# Fitting a nanobody to an arginine-rich sheet

A protein surface that mixes arginines with small polar and greasy side chains poses a chemical problem: a binder must accommodate the charges, replace the hydrogen bonds that water supplied, and still fit closely. The target here, an HPF/RaiA family ribosome-associated protein from an Acidobacteriota bacterium, offered such a surface on its strands and neighbouring loops. All structures and changes in binding came from computation, not experiment.

Target sequence: MRMVIGQSTGWPPGSADLIRTRLEFALGRFAGRVRSLRVSCTDVNGARGGVDKRCLISIRLTRSHRVIVIDDVDADHAIAIDRAAHRAARAVARAVEWEHDWRVTPR

Starting nanobody: QVQLQESGGGLVQAGGSLRLSCVASGRVFGLNLHVWFRQAPGKERKFVAAIEGGGTSYAESVKGRFTISRDNAKNTVHLQMNSLKPEDTAVYYCHSFNDSLPGEYWGKGTQVTVSS

This is the structural model for those sequences.
């Protein structure tokens, strides 16, 4: 599973490793169906009203022209990562199920 | 390095159209994911649209009105914005992701103002 992780100046050191670990755990069972996975980490620089950490995940499937995008924001970078990873796994599961014949029972 | 420059912003009446462009220059090899974000005054930066290898994705609030496209020969990404509403008023930012090198790239933004 090809994974590219961008870093932003406002995220704690080691955030890329945390993102990789969480996404490998969440999406590992779909590794043969994910062509590429890109993560953009941004920080809302002290903006008013601001939840500060954005985790944007872009997913390309191997057999589809679809791009799945998960956009999750939280004040806590670990929460944004964890929730984005969970949402990404659910979105990929649904997309993979749609590409299967509905009569085939998924594992 | 990569530099991104947005253009095409401006003032437009509700119901009107604008076409934003984002031109990439410098080391553009490996730029595969392009995203538009927007930021209204006092609000957080929000996802608008993304394009990767011909696949697209849109925020629900812009589906059917906005179209993202890419001209690979010119290293340019466009955002066609139709049926504009006052709620679309924001600074629009181009964001691109390099496959070959760590890092992410942002433009400086272009202002879009939609008057009623």
């Amino acid at each position: 599973m090809r994974m590219v992780i961008g870093q932003s100046t406002g995220w704690p050191p080691g955030s890329a490793d945390l993102i990789r670990t969480r996404l490998e755990f969440a999406l590992g069972r779909f590794a043969g169906r994910v062509r590429s996975l890109r993560v953009s980490c941004t920080d809302v620089n002290g903006a008013r009203g601001g939840v500060d950490k954005r985790c944007l995940i872009s997913i390309r499937l191997t057999r589809s022209h679809r791009v799945i995008v998960i956009d999750d924001v939280d004040a806590d970078h670990a929460i944004a990562i964890d929730r984005a990873a969970h949402r990404a796994a659910r979105a990929v599961a649904r997309a993979v199920e749609w590409e299967h014949d509905w009569r085939v029972t998924p594992r | 390095q990569v530099q991104l420059q947005e253009s095409g912003g401006g003032l437009v009446q509700a119901g009107g159209s604008l076409r934003l462009s984002c031109v990439a220059s410098g080391r553009v090899f490996g730029l595969n994911l392009h995203v538009w974000f927007r930021q209204a005054p006092g609000k957080e930066r929000k996802f608008v649209a993304a394009i990767e290898g011909g696949g697209t994705s849109y925020a629900e609030s812009v589906k059917g009105r906005f179209t993202i496209s890419r001209d690979n020969a010119k290293n340019t990404v466009h955002l066609q914005m139709n049926s504009l509403k006052p709620e679309d008023t924001a600074v629009y930012y181009c964001h691109s992701f390099n496959d070959s090198l760590p890092g992410e790239y942002w433009g400086k933004g272009t202002q879009v103002t939609v008057s009623s």

Residues are numbered sequentially along each chain, without an antibody numbering scheme. Every replacement was in the nanobody, and each trial was compared with the parent sequence, meaning the best design up to that point.

## Trial 1: E52Y, S57K, G103P

In CDR2, E52 formed a salt bridge with target R38, hydrogen-bonded to S58 and lay against R60. Binder S57 grazed target V67 and V69, and G103 in CDR3 grazed G6. The variant was predicted to bind worse and had no reliable pose. Removing an acid and adding a base near arginines may have been unfavorable.

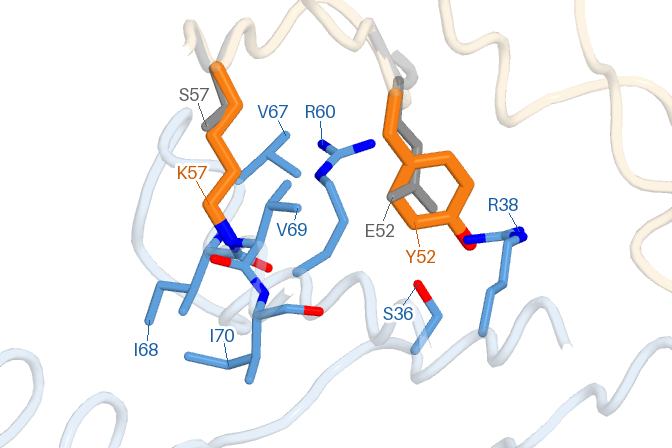
E52Y and S57K laid onto the parent's pose near target R38, R60 and V67, with old side chains gray, new ones orange and target residues blue. The close-ups each come from a single predicted structure, whose polar contacts are dashed; the text counts only contacts that most of the models share.

## Trial 2: G55A

G55 in CDR2 only brushed target H65 and V67. With alanine, computed binding went up, and this became the parent sequence. A55 nestled against target R60, H65, R66 and V67, while binder T56 gained a backbone-to-backbone hydrogen bond with V67. The added methyl group probably filled a small space and steadied the loop.

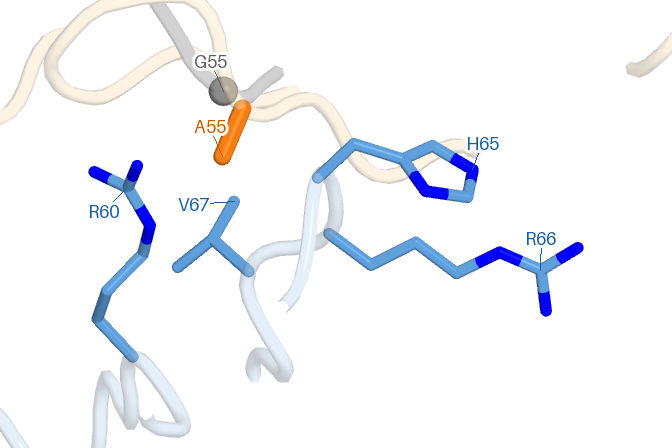
G55A beside target R60, H65, R66 and V67.

## Trial 3: L33I, A50D, F97L

L33 in CDR1 rested on target R38 and S58, and A50 in CDR2 grazed V67 and V69. F97 in CDR3 covered target V4, G6 and R38 through S40. Predicted affinity was far lower, and no dependable pose emerged. A charge beside valines could be costly, but the three effects could not be separated.

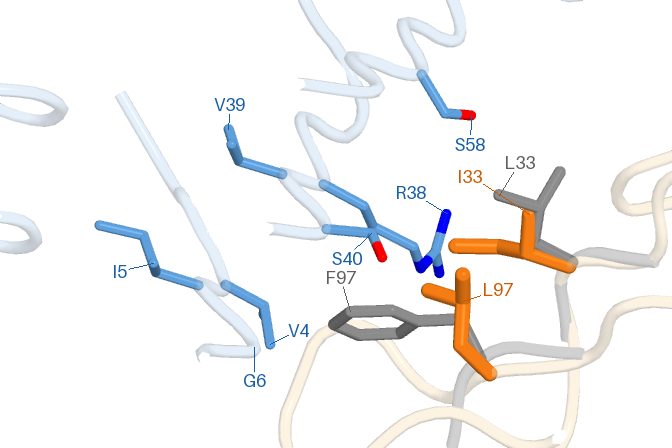
F97L and L33I laid onto the parent's pose near target V4, R38 and S58.

## Trial 4: E52S, A55R, S57N

E52 bonded with target S36, R38 and R60, A55 sat against R60 and H65 through V67, and S57 hydrogen-bonded to the V67 backbone. Predicted binding was greatly reduced, leaving the pose uncertain. Losing a salt bridge while bringing another arginine toward the target's own was a plausible cause.

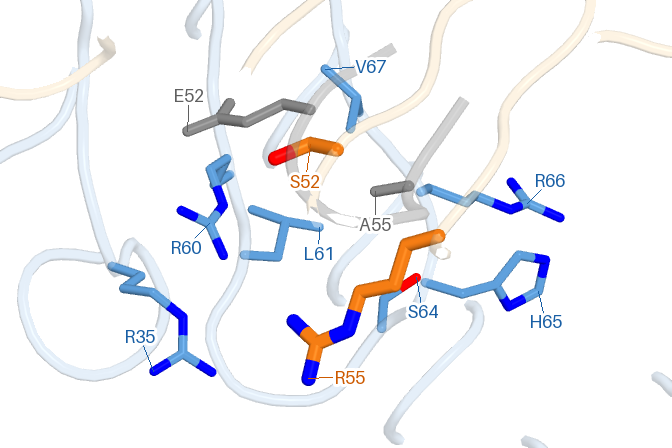
A55R and E52S with target R35, R60, H65 and V67.

## Trial 5: N98D, P102A, E104Q

Within CDR3, N98 had no lasting contact, P102 grazed target I5, and E104 hydrogen-bonded to S40 and leaned on T42. The variant was predicted to bind better, and all three replacements were carried forward.

Q104 kept the bond to target S40 and added others to the backbone of G6 and C41. Unlike a carboxylate, its amide can donate hydrogen bonds, which may explain the gain, though it was not tested alone. D98 made no lasting contact, and A102 only skimmed target V4 through G6.

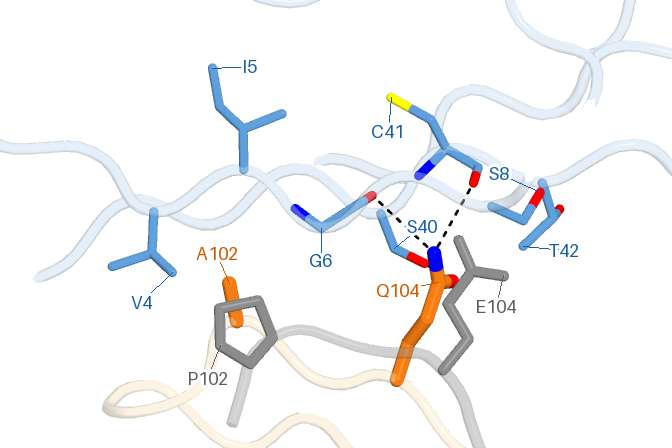
E104Q and P102A near target I5, G6, S40 and C41.

## Trial 6: G53E, H95Y, D99Y

G53 in CDR2 brushed target R60. In CDR3, H95 lightly touched target S40 and L56, and D99 formed a salt bridge with R38. Computed binding went down sharply, with no trustworthy pose. The lost charge pair or crowding by the tyrosines could have been responsible.

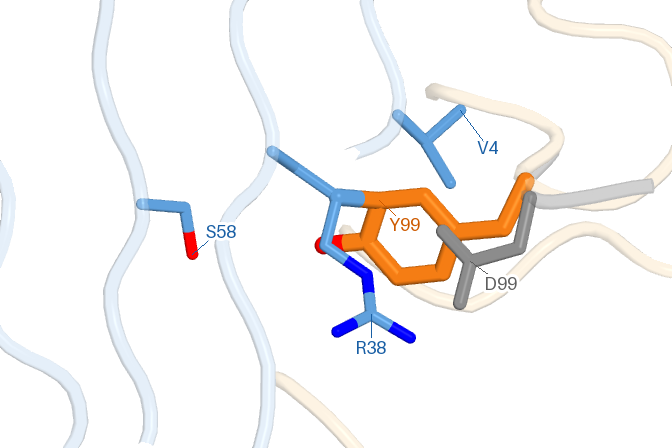
D99Y near target V4, R38 and S58.

## Trial 7: N32S, T56P, S57T

N32 in CDR1 grazed target R38. T56 shared backbone hydrogen bonds with target H65 and V67, and S57 also bonded to V67. Predicted affinity was lower.

S32 and T57 roughly preserved those roles, but P56 lost steady contact, probably because proline lacks a backbone NH and restricts the chain's shape. Binder L33 and E52 also lost contacts, and new CDR3 bonds to target Q7 did not compensate.

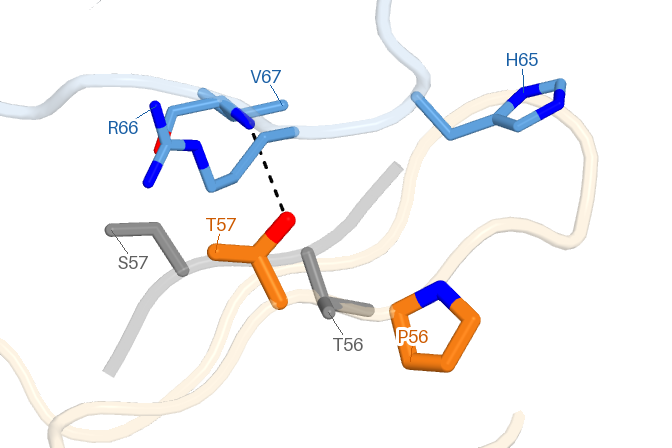
S57T and T56P beside target H65, R66 and V67.

## Trial 8: L33Y, A50S, F97V

L33 lay on target R38 and S58, A50 skimmed V67 and V69, and F97 spanned V4, G6, R38 and S40. This combination was predicted to bind much worse and could not be placed with confidence. Tyrosine may have been too bulky, or valine too short.

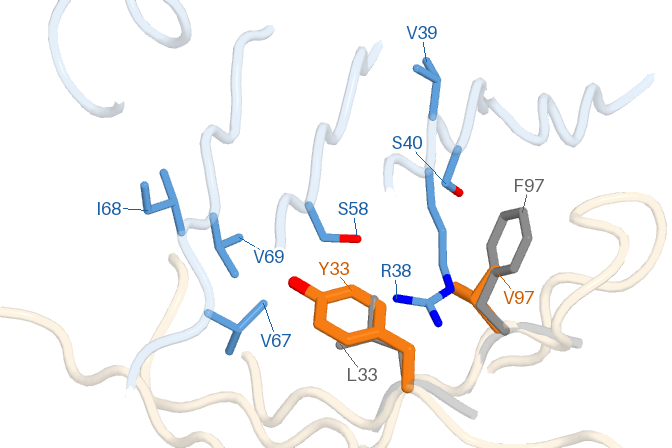
F97V and L33Y laid onto the parent's pose near target R38, S40 and S58.

## Trial 9: L33R, S57R, D99G

Both L33 and D99 contacted target R38, the latter through a salt bridge, while S57 bonded to the V67 backbone. Predicted binding was severely reduced, and no reliable pose was found. Adding arginines and removing an acid probably set up repulsion with this basic surface.

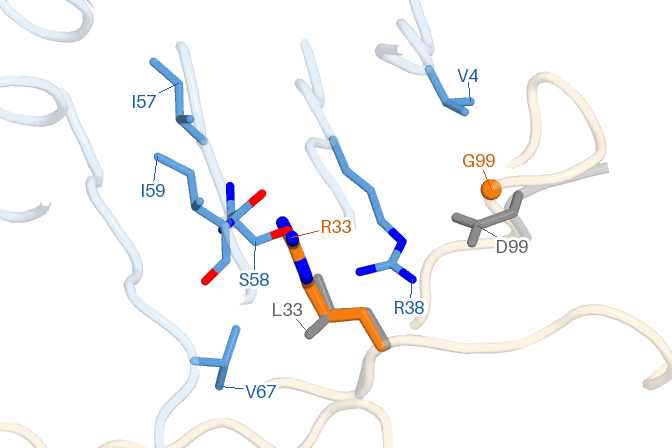
L33R and D99G laid onto the parent's pose near target V4, R38 and S58.

## Trial 10: N32S, A55S, F97V

N32 brushed target R38, A55 fitted against R60, H65 and R66, and F97 covered the patch around V4 and S40. Computed binding fell steeply, and the pose was unresolved. F97V had now appeared in two large losses, suggesting that valine fitted poorly, although it was never isolated.

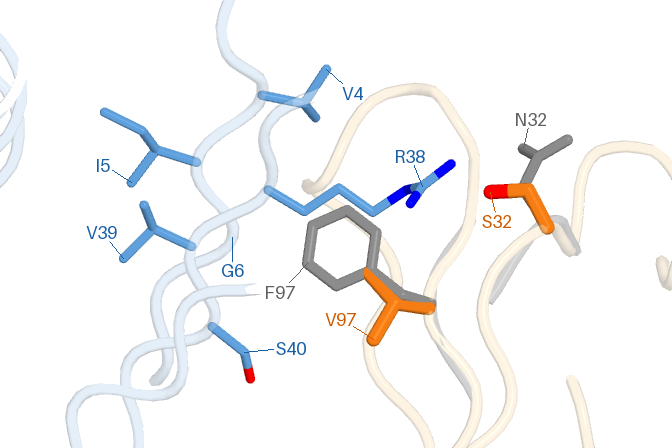
F97V and N32S laid onto the parent's pose near target V4, R38 and S40.

## Trial 11: N32D, G53D, S57G

N32 and G53 made only glancing contact with target R38 and R60, respectively, while S57 lay on V67 and bonded to its backbone. Predicted binding was improved, making this the parent sequence.

D53 formed a salt bridge with target R35. D32 still only grazed R38, and G57 gave up the serine's hydrogen bond. Better charge matching probably contributed, and glycine may have relaxed the loop.

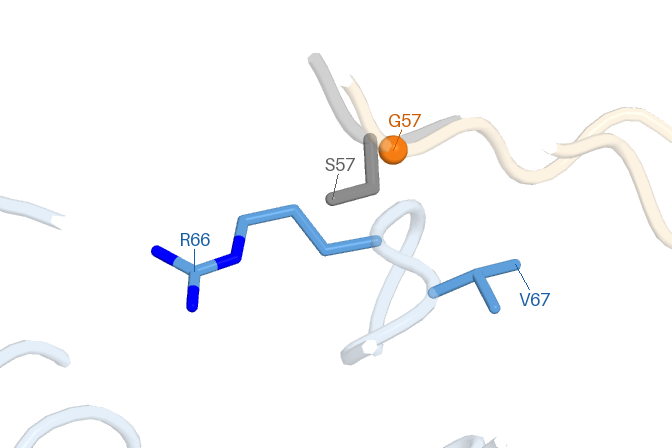
S57G beside target R66 and V67.

## Trial 12: L33I, D53E, A102Y

L33 rested on target R38 and S58, D53 paired with R35, and A102 skimmed V4 through G6. Predicted affinity was much lower, with no dependable pose. The isoleucine and glutamate preserved their predecessors' chemistry, so altered shape or the bulk of Y102 may have been the problem.

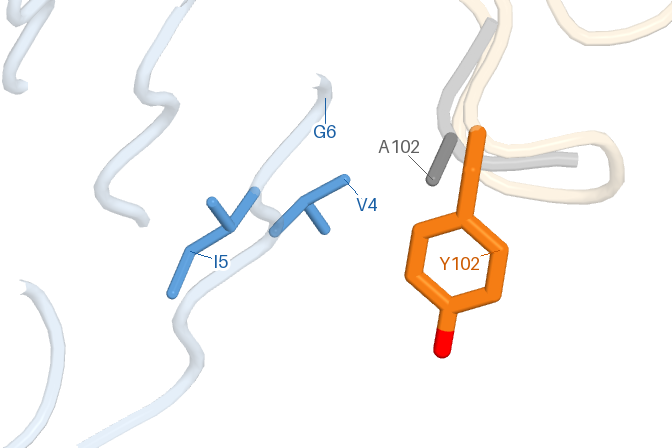
A102Y beside target V4, I5 and G6.

## Trial 13: E52L, F97Y, A102G

E52 engaged target S36, R38 and R60, F97 covered V4, G6, R38 and S40, and A102 brushed V4 through G6. The variant was predicted to bind far worse, and its placement was uncertain. Leucine cannot form a salt bridge, which offered one explanation among several.

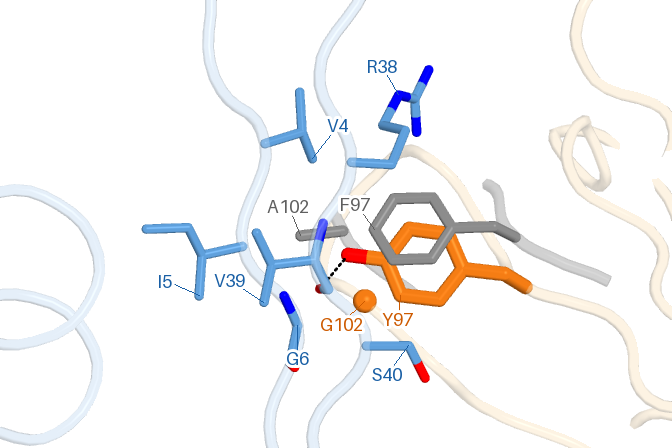
F97Y and A102G near target V4, G6, R38 and S40.

## Trial 14: F97L, L101N, G103A

F97 lay across target V4, G6, R38 and S40, whereas L101 and G103, also in CDR3, had no lasting contacts. Computed binding went up, and this variant became the parent sequence.

L97 retained only the contact with target R38. N101 made a backbone hydrogen bond with Q7, A103 brushed Q7, and A102 settled onto G6, though Q104 lost its bond to G6. Binder E52 gained contacts with target S58 and V67. CDR3 may have found a better seat, and the result showed that F97L, also present in trial 3, could be tolerated.

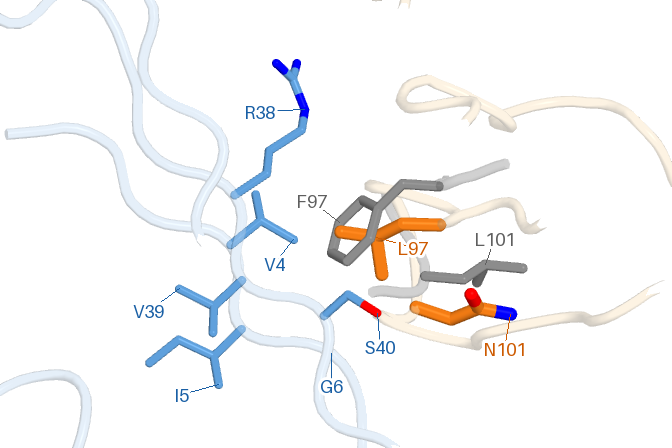
F97L and L101N near target V4, G6, R38 and S40.

## Trial 15: L33T, D99P, S100Y

L33 lay against target R38 and S58, D99 formed salt bridges with R2 and R38, and S100 had no steady partner. Predicted binding was greatly reduced.

T33 hydrogen-bonded to target R38, P99 merely rested on it, and Y100 found no partner. Binder D32 gained a salt bridge with R38, but framework F37 and F47 lost contact with target R54 and D71, respectively. The loss probably reflected both the missing acid and a shifted fit.

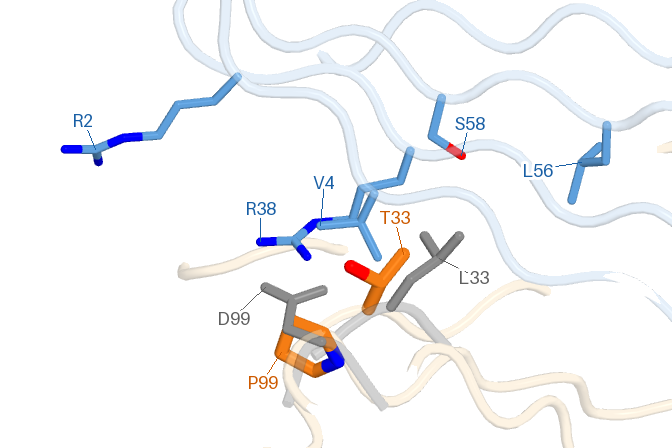
D99P and L33T near target R2, R38 and S58.

## Trial 16: E52D, G57L, D99E

E52 paired with target R38 and hydrogen-bonded to S58, G57 grazed V67, and D99 paired with R2 and R38. Predicted affinity dropped a long way.

Binder D52 formed salt bridges with target R38 and R60, and L57 reached L56, V69 and D71. However, E99 formed no salt bridge, and binder T56 lost its backbone bonds to target H65 and V67. Leucine may have pried CDR2 away, a reminder that extra contacts need not mean a better fit.

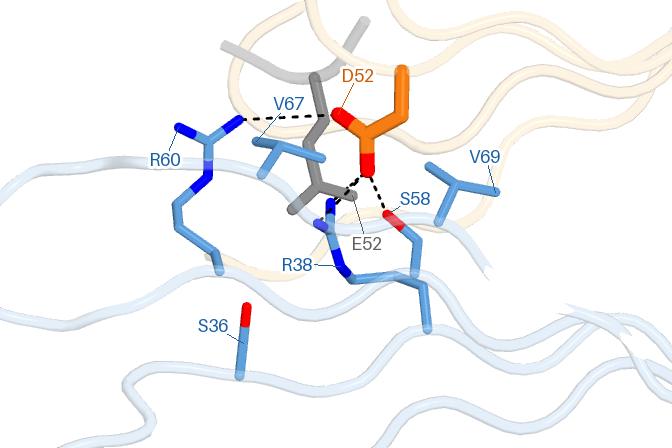
E52D among target R38, S58, R60 and V67.

## Trial 17: D99P

D99 lay against target V4 and R38 and formed salt bridges with R2 and R38. With proline there, the nanobody was predicted to bind worse.

P99 touched only target V4, and a new salt bridge from binder D32 to R38 did not make up the difference. This isolated replacement supported a role for the aspartate, though proline's rigidity may also have mattered. The larger loss in trial 15 suggested that L33T, S100Y or both did further harm.

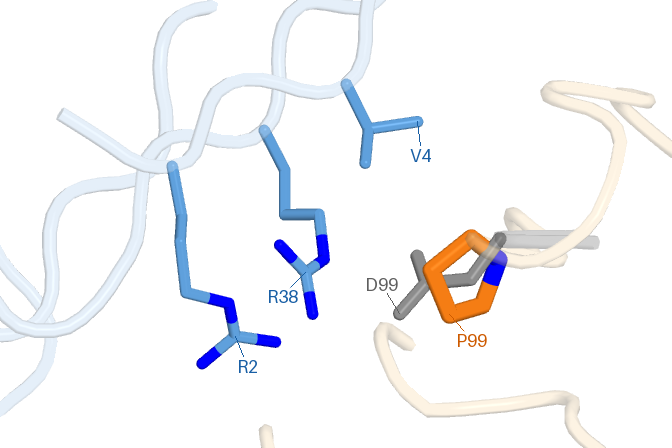
D99P beside target R2, V4 and R38.

## The resulting design

The best design came from trial 14 and carried N32D, G53D, G55A, S57G, F97L, N98D, L101N, P102A, G103A and E104Q. It was predicted to bind far better than the starting nanobody, with a confidently modelled interface.

Final nanobody: QVQLQESGGGLVQAGGSLRLSCVASGRVFGLDLHVWFRQAPGKERKFVAAIEDGATGYAESVKGRFTISRDNAKNTVHLQMNSLKPEDTAVYYCHSLDDSNAAQYWGKGTQVTVSS

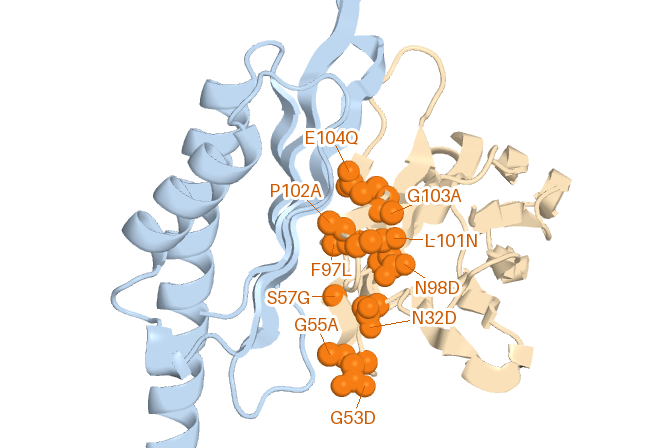
The whole final complex, with the target pale blue, the binder pale orange and side chains that differ from the start as orange spheres.

## What this target wants

The predictions favored well-placed acids facing the target's arginines: binder E52 at R38, D53 at R35, and D99 at R2 and R38. Variants that swapped aspartate and glutamate at these positions lost ground, though always alongside other replacements.

They also favored close backbone pairing. In CDR2, a small A55 and G57 flanked T56, which bonded to target H65 and V67. In CDR3, N101, A102 and the amide-bearing Q104 engaged target G6, Q7, S40 and C41, with H95 also bonding to S40. Nonpolar packing came from binder L33 and L97 on target R38, and from framework F37, F47 and W106 on target L56, V69 and T42, respectively.

The predictions argued against adding positive charge in CDR1 or CDR2, removing the acids at 52 or 99, proline at 56 or 99, bulk at 57, and replacing L33. Only G55A and D99P were tested alone, so the other preferences remain inferences from combined replacements.